# Design review of a minibinder against a Nitrospirota nucleotidyltransferase domain-containing protein

A tryptophan, set on a strand between a phenylalanine and a valine, marks the site on this target, a nucleotidyltransferase domain-containing protein from a Nitrospirota bacterium. All structures here are model-generated, and the binding effects are predicted from them rather than measured.

Target sequence: MMIEVFSLATIRERFGTGTPRRQFLYERLHAVVTRLYETGKVRHIYLFGSFSTEAPMPNDVDLFVVMAADFRTTGLPDELLAVFIHDTCRIRYNADVFWVTESIGAEHIADALTVFSRDRQFRTQPIVEVIP

Starting binder, 93 residues: NKRKKELEKMFDELFDDFEELREAMQDASSSSSVSSEDRYDLSREFLILYLNLMQASIELKEADDDDLDEIEEEYEEIKEEFKELWEKFEEMQ

Modelled complex:
């Protein structure tokens, strides 16, 4: 599996233009990524799903996030915590964020990436690693 | 310490339930008329919940008494979502 690494600027150019829907979703992605980086504990952010494809009308942004092994949501400001609560993040950011810490191990992280590299018809779809 | 051991037992029992569902889903995929989309959705939801359970289990091993309330809340949420996933699987059969 090949995972390309794109900056937010490259993601905007490739996926966040062309339609108001994609522009809106890019703004949501940018906000989520900003909140994630404000924790200081991000190790990897993976973008997948219809937003990162040629789909004409993506519904949302799909992210799989790997946090540092010592990351805990305890004590986070509410604004940051919202990103880690699935339903809250979905409502506020139109984003499905699935996250783990490194403590689950590289093998399980790789297994998750394998699953996320398939769409609902089990066809291969791209995964992009996001950097600021 | 005694509460931590009880939680560990609860996690072990839930892991056993996850294995039971995984086996049932595998058996059904060989003889089911369920759409590829429904099979994908079930297996992805299973994986996500399984990863969440594994993460919480690791946190429990490293937990002190101050952490146990939060971990138990996470356990109960995962268990409830797992029950919903199993009900969804059963409705597809």
């Amino acid at each position: 599996m090949m995972i390309e690494v794109f900056s937010l600027a490259t993601i905007r150019e490739r996926f966040g233009t062309g339609t108001p829907r994609r522009q809106f979703l890019y703004e949501r992605l940018h906000a989520v990524v900003t909140r994630l980086y404000e924790t200081g504990k991000v190790r990897h952010i993976y973008l997948f799903g219809s937003f990162s494809t040629e789909a004409p009308m993506p519904n949302d942004v799909d992210l799989f996030v790997v946090m540092a092994a010592d990351f805990r949501t305890t004590g986070l400001p509410d604004e940051l915590l919202a990103v880690f609560i699935h339903d809250t993040c979905r409502i506020r950011y139109n984003a499905d964020v699935f996250w783990v810490t490194e403590s689950i191990g590289a093998e399980h992280i790789a297994d998750a990436l394998t699953v996320f590299s398939r769409d609902r018809q089990f066809r291969t779809q791209p995964i992009v690693e996001v950097i600021p | 310490n005694k509460r931590k051991k009880e939680l560990e037992k609860m996690f072990d029992e839930l892991f056993d339930d996850f294995e039971e569902l995984r086996e049932a889903m595998q058996d059904a995929s060989s003889s089911s008329s369920v759409s590829s989309e429904d099979r994908y959705d079930l297996s992805r939801e299973f994986l996500i919940l399984y990863l969440n359970l594994m993460q919480a289990s690791i946190e429990l091993k490293e937990a002190d008494d101050d952490d146990l309330d939060e971990i138990e809340e996470e356990y109960e949420e995962i268990k409830e979502e797992f029950k919903e996933l199993w009900e969804k699987f059963e409705e597809m059969q």

The binder meets the target with its second helix. At one end, binder Tyr40 lies against the target loop from Arg118 to Phe122. Midway, binder Arg44 pairs with target Asp62, and farther along, binder Gln55 hydrogen-bonds to target Thr101. All mutations are in the binder, and each mutant is made from and compared with the incumbent, the best design so far.

1. Met54 to Leu is predicted to improve binding. On the second helix, methionine touches target His108, while leucine also reaches Ile104. The branched side chain probably fits better between these helical residues. Leu54 is carried forward.

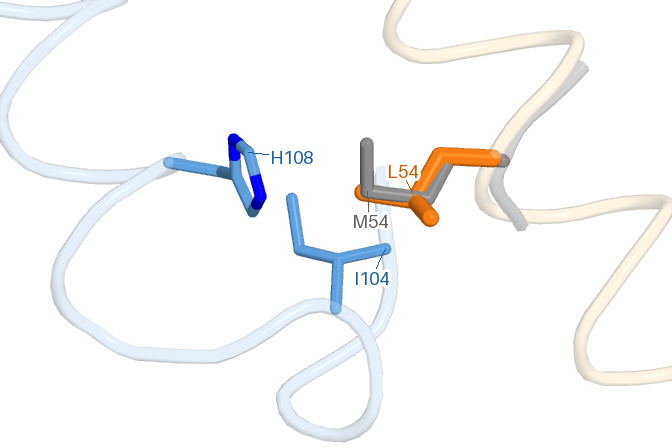
Binder Met54 to Leu beside target Ile104 and His108, with the old side chain gray, the new one orange and the target residues blue. Here and below, any dashes link polar atoms that lie close in one sampled model; the text goes by what most predictions agree on, which may be fewer bonds.

2. Leu51 to Lys is predicted to be very harmful. Leucine sits midway along the interface, against target His108 in this model, and the mutant cannot be reliably docked. The likely cause is a charge placed in largely nonpolar surroundings. Leu51 stays.

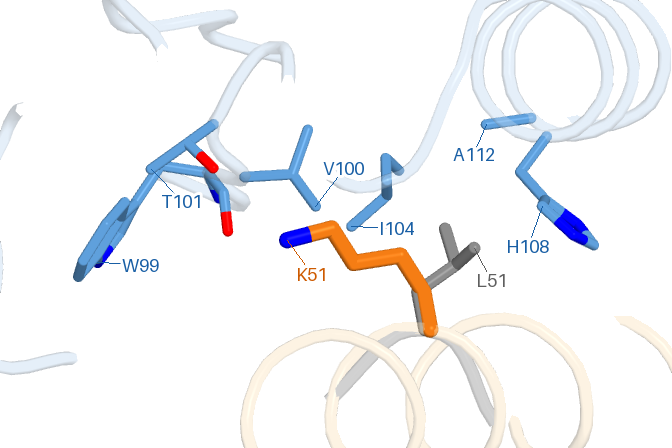
Leu51 to Lys, overlaid on the earlier pose, with target Trp99, Val100, Thr101, Ile104, His108 and Ala112.

3. For Leu47 to Gln, Ile48 to Met and Leu54 to Gln, the predicted effect is strongly negative. Gln47 keeps target Ala112 and Val115 and adds Phe116, Met48 still meets Phe98, and Gln54 adds a hydrogen bond to His108. Binder Ser36 and Glu37, however, lose contacts with the target loop. Burying polar amides may cost more than the new contacts repay, though no mutation is tested alone. The incumbent stands.

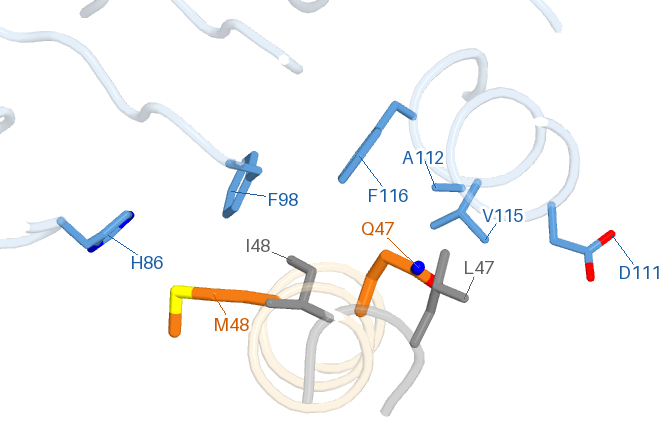
Leu47 to Gln and Ile48 to Met, with target His86, Phe98, Asp111, Ala112, Val115 and Phe116.

4. Leu47 to Met is predicted to be helpful. Methionine retains target Ala112 and Val115 and extends to Asp111 and Phe116, suggesting that a longer, flexible, nonpolar chain covers this helix better. Binder Ser36 and Glu37 also trade their loop contacts for new ones, including a backbone hydrogen bond and a salt bridge, respectively, to target Arg120. Met47 is kept.

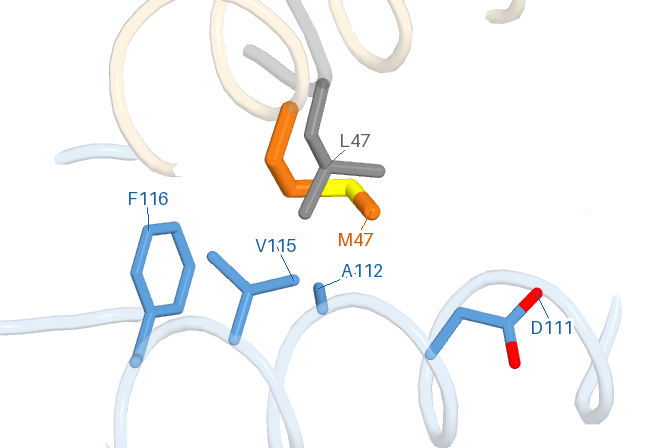
Leu47 to Met, with target Asp111, Ala112, Val115 and Phe116.

5. Together, Glu37 to Val, Met47 to Ile and Leu54 to Asn are predicted to impair binding. Val37 cannot form the salt bridge to target Arg120, and Asn54 loses target His108, while Ile47 touches the same residues as methionine. Either loss could contribute, and none of the mutations is retained.

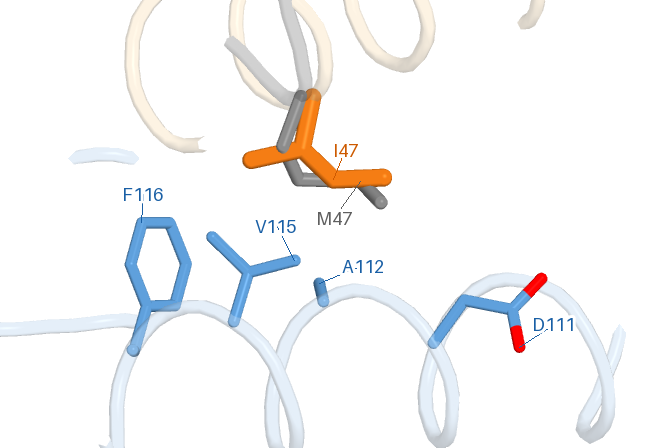
Met47 to Ile, with target Asp111, Ala112, Val115 and Phe116.

6. Ser29 to His is predicted to be harmless. The position lies on the first helix, where neither side chain has a lasting contact with the target. Binder Ser36 loses its backbone hydrogen bond to target Arg120 at no evident cost. The incumbent is unchanged.

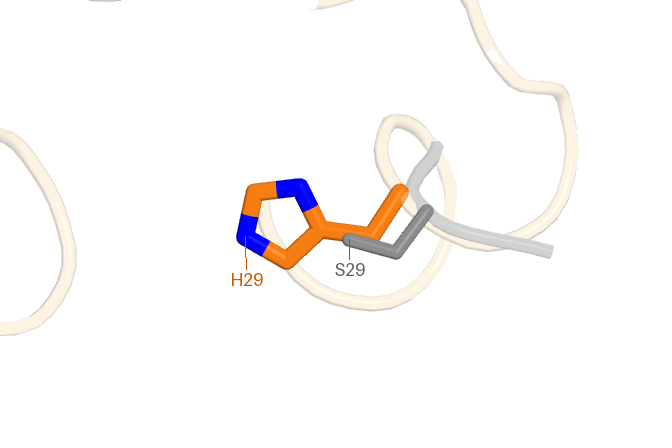
Ser29 to His, with no target residue near enough to draw.

7. Combining Tyr40 to Ile, Arg44 to Pro and Leu51 to Met is predicted to impair binding severely. No dependable complex emerges. In the incumbent, Tyr40 lines the target loop, Arg44 pairs with target Asp62, and Leu51 now nestles among target Phe64, Val100, Ala112 and Phe116. Proline removes the charge and may distort the binding helix, but its share of the damage is unknown. The mutant is dropped.

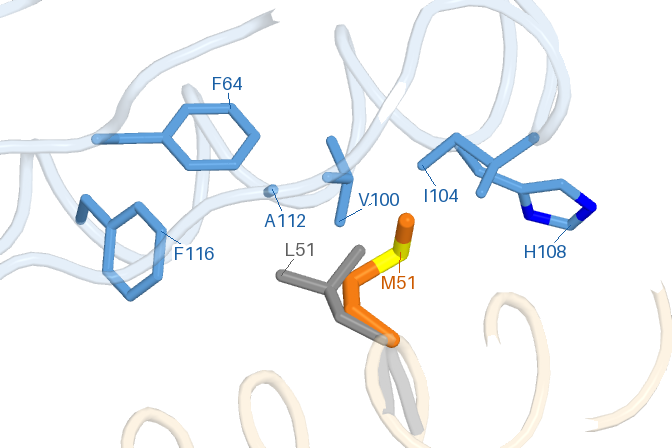
Leu51 to Met, overlaid on the earlier pose, with target Phe64, Val100, Ile104, His108, Ala112 and Phe116.

8. The predicted effect of Glu62 to Asn is neutral. Late in the second helix, glutamate forms a salt bridge with target Arg72, which asparagine only grazes. This peripheral charge pair seems to add little, perhaps because water competes for it. Glu62 remains in the incumbent.

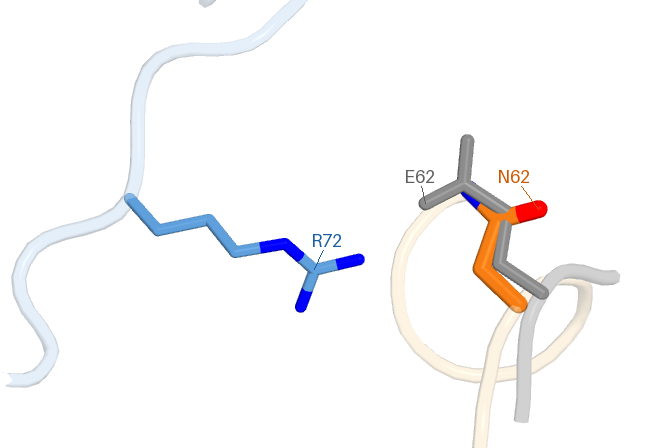
Glu62 to Asn, with target Arg72.

9. Leu51 to Trp has a strongly negative predicted effect. Tryptophan leaves leucine's pocket for target His86, Phe98 and Trp99, hydrogen-bonding to the Trp99 backbone. The binder shifts, bringing its Arg22 close to the like-charged target Arg118. The ring appears too bulky for the original fit, so leucine is retained.

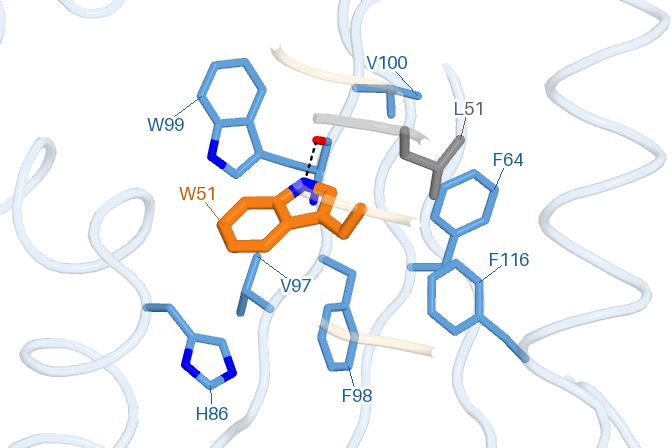
Leu51 to Trp, with target Phe64, His86, Val97, Phe98, Trp99, Val100 and Phe116.

10. Tyr50 to Gln, Leu51 to Lys and Glu62 to Asp are jointly predicted to be very harmful. In the incumbent, these positions meet target His108, the nonpolar pocket and Arg72, respectively, but the mutant's placement is uncertain. Lys51 could account for this, given its effect alone in mutant 2. All three are discarded.

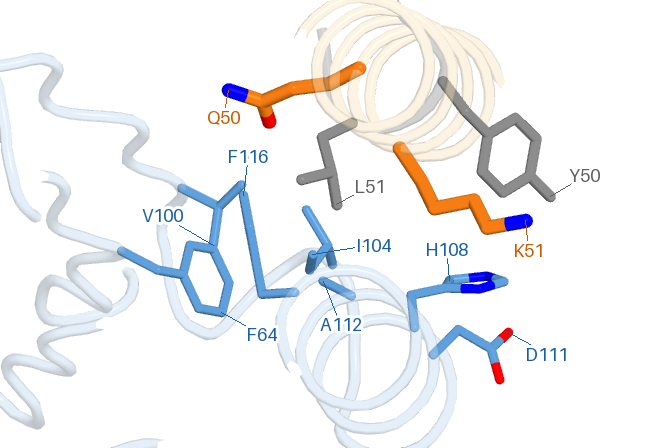
Leu51 to Lys and Tyr50 to Gln, overlaid on the earlier pose, with target Phe64, Val100, Ile104, His108, Asp111, Ala112 and Phe116.

11. With Tyr40 to Glu, Ser43 to Phe and Ile48 to Val, binding is predicted to be greatly impaired. Glu40 gives up tyrosine's packing along target Arg118 to Arg120 and only brushes Asp119. Phe43 finds no stable partner where serine skimmed target Val115 and Phe122. Val48 keeps target Phe98 and Phe116, but binder Leu51 loses Phe64. Removing the tyrosine ring is a plausible cause, though it is not isolated. The incumbent holds.

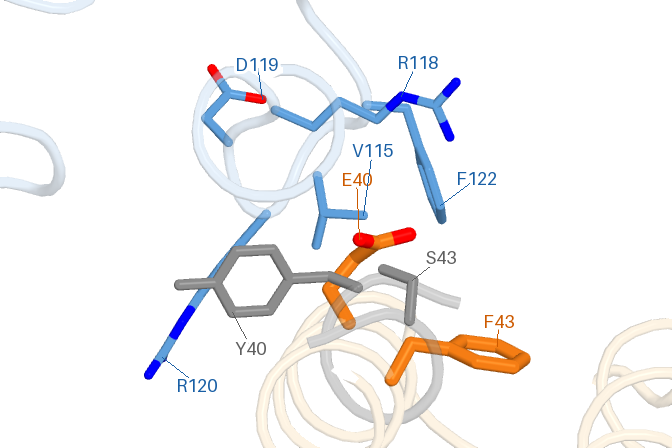
Tyr40 to Glu and Ser43 to Phe, with target Val115, Arg118, Asp119, Arg120 and Phe122.

12. Asp41 to Asn is predicted to leave binding about the same. Its salt bridge to target Arg120 disappears, as does the backbone hydrogen bond from binder Ser36. Binder Glu37 still pairs with that arginine, which may make a second acid dispensable. The mutation is not adopted.

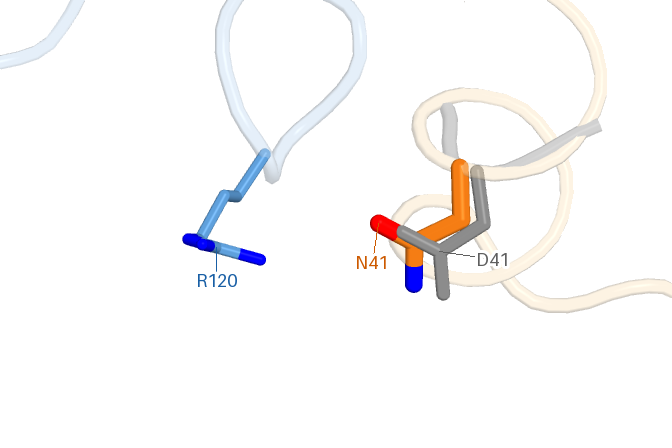
Asp41 to Asn, with target Arg120.

13. Tyr50 to Thr is predicted to be harmless. Tyrosine rests against target His108, and the shorter threonine loses that contact, so the ring seems to contribute little. With no gain, the incumbent stays.

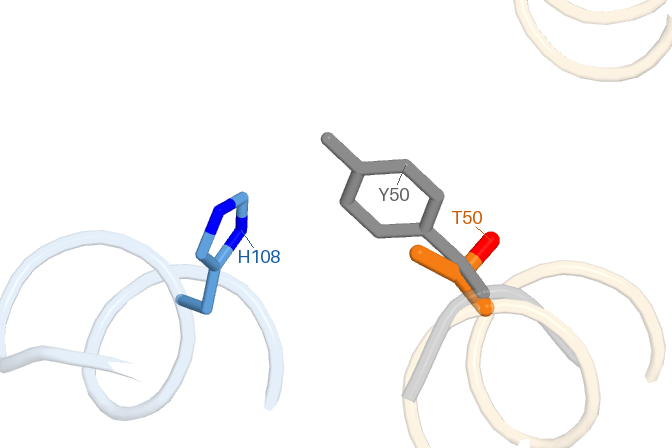
Tyr50 to Thr, with target His108.

14. For Glu37 to Ala, Arg39 to Leu and Met47 to Gln, the predicted effect is sharply negative. Ala37 loses the salt bridge to target Arg120, Leu39 scarcely reaches arginine's partner Phe122, and Gln47 lets go of Asp111 and Phe116. Binder Leu54 also loses target Ile104. As in mutant 3, a polar residue at 47 may suit this surface poorly, but both mutants carry other changes. Nothing is kept.

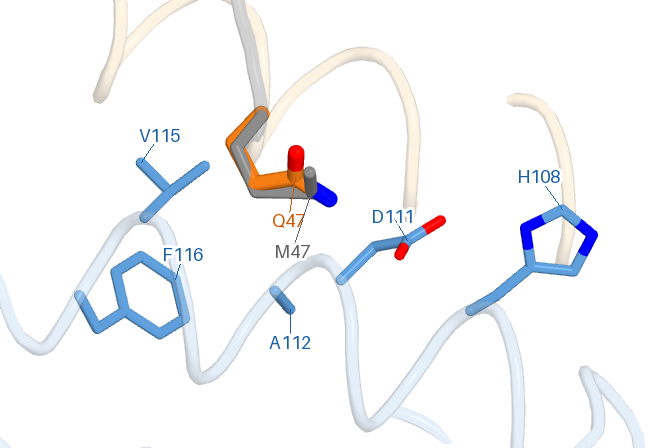
Met47 to Gln, with target His108, Asp111, Ala112, Val115 and Phe116.

15. Together, Tyr50 to Leu, Glu62 to Arg and Glu70 to Ala are predicted to improve binding. Arg62 replaces the salt bridge with hydrogen bonds to the backbone of target Ala69 and Phe71, and lies against Arg72 despite their like charges. Binder Gln55 gains contact with target Trp99 and Val100. Leu50 loses target His108, and position 70, on the third helix, has no persistent target contact before or after. Arginine's reach to the backbone is a plausible source of the gain, but no mutant isolates it. All three are carried forward.

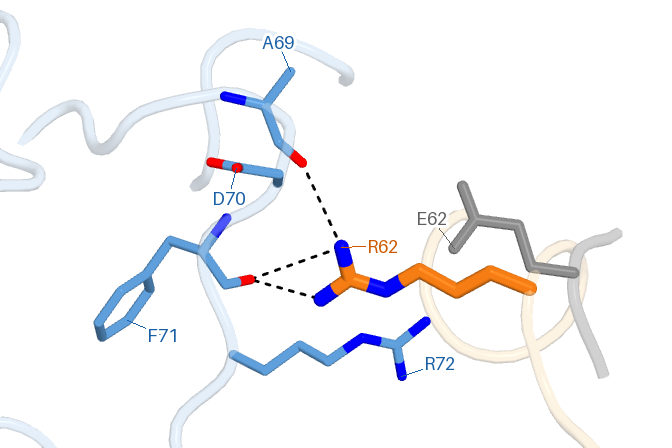
Glu62 to Arg, with target Ala69, Asp70, Phe71 and Arg72.

16. Leu51 to Lys, made on the new incumbent, is predicted to impair binding severely. Leucine's packing among target Phe64, Val100, Ala112 and Phe116 gives way to a complex that cannot be modelled reliably. The added contacts nearby apparently cannot offset a buried charge, and Leu51 stays.

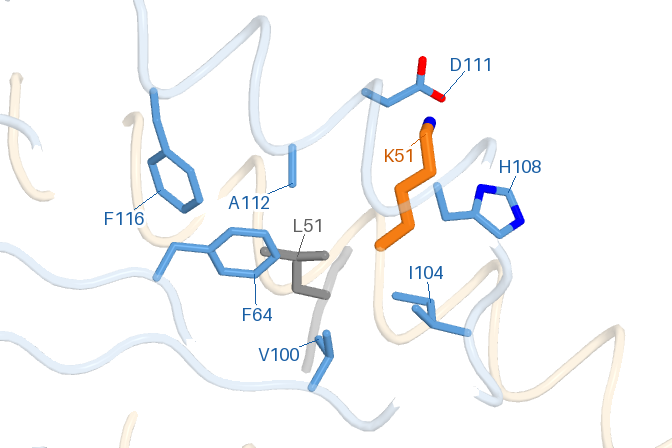
Leu51 to Lys, overlaid on the earlier pose, with target Phe64, Val100, Ile104, His108, Asp111, Ala112 and Phe116.

The best design overall is mutant 15, which carries Leu47 to Met, Tyr50 to Leu, Met54 to Leu, Glu62 to Arg and Glu70 to Ala. Its interface is modelled with confidence, and its predicted binding is far better than that of the starting design.

Final binder: NKRKKELEKMFDELFDDFEELREAMQDASSSSSVSSEDRYDLSREFMILLLNLLQASIELKRADDDDLDAIEEEYEEIKEEFKELWEKFEEMQ

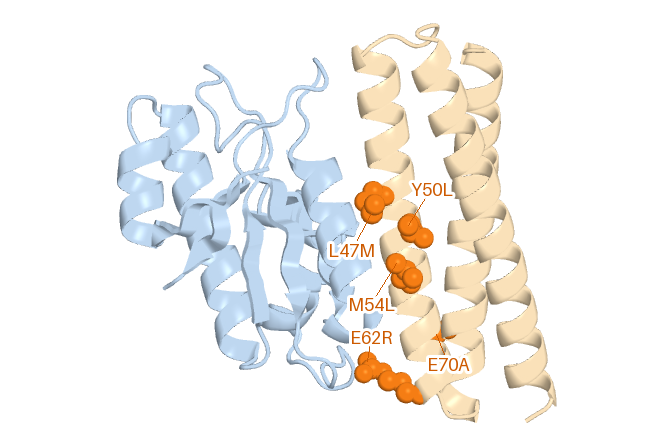
The final complex, with the target pale blue, the binder pale orange and the side chains that differ from the start as orange spheres.

For this target, the predictions favor a binder helix with a nonpolar center. Leu51 fills the pocket formed by target Phe64, Val100, Ala112 and Phe116, with Ile48 beside it on target Phe98. Methionine is preferred to leucine at 47, along target Asp111 to Phe116, and leucine to methionine at 54, between target Ile104 and His108.

Around that center, the favored design has Tyr40 on the target's Arg118 loop, Arg44 paired with target Asp62, Gln55 hydrogen-bonded to target Thr101, and Arg62 reaching the backbone of target Ala69 and Phe71. Their individual contributions remain untested. Binder positions 29, 41 and 50 tolerate the single substitutions tried, and the acids at 41 and 62 each appear dispensable.

The predictions argue most directly against lysine or tryptophan at 51, and by inference against charge or bulk there. Combined mutants also suggest avoiding polar residues at 47 and 54, loss of the aromatic ring at 40, and proline within the binding helix.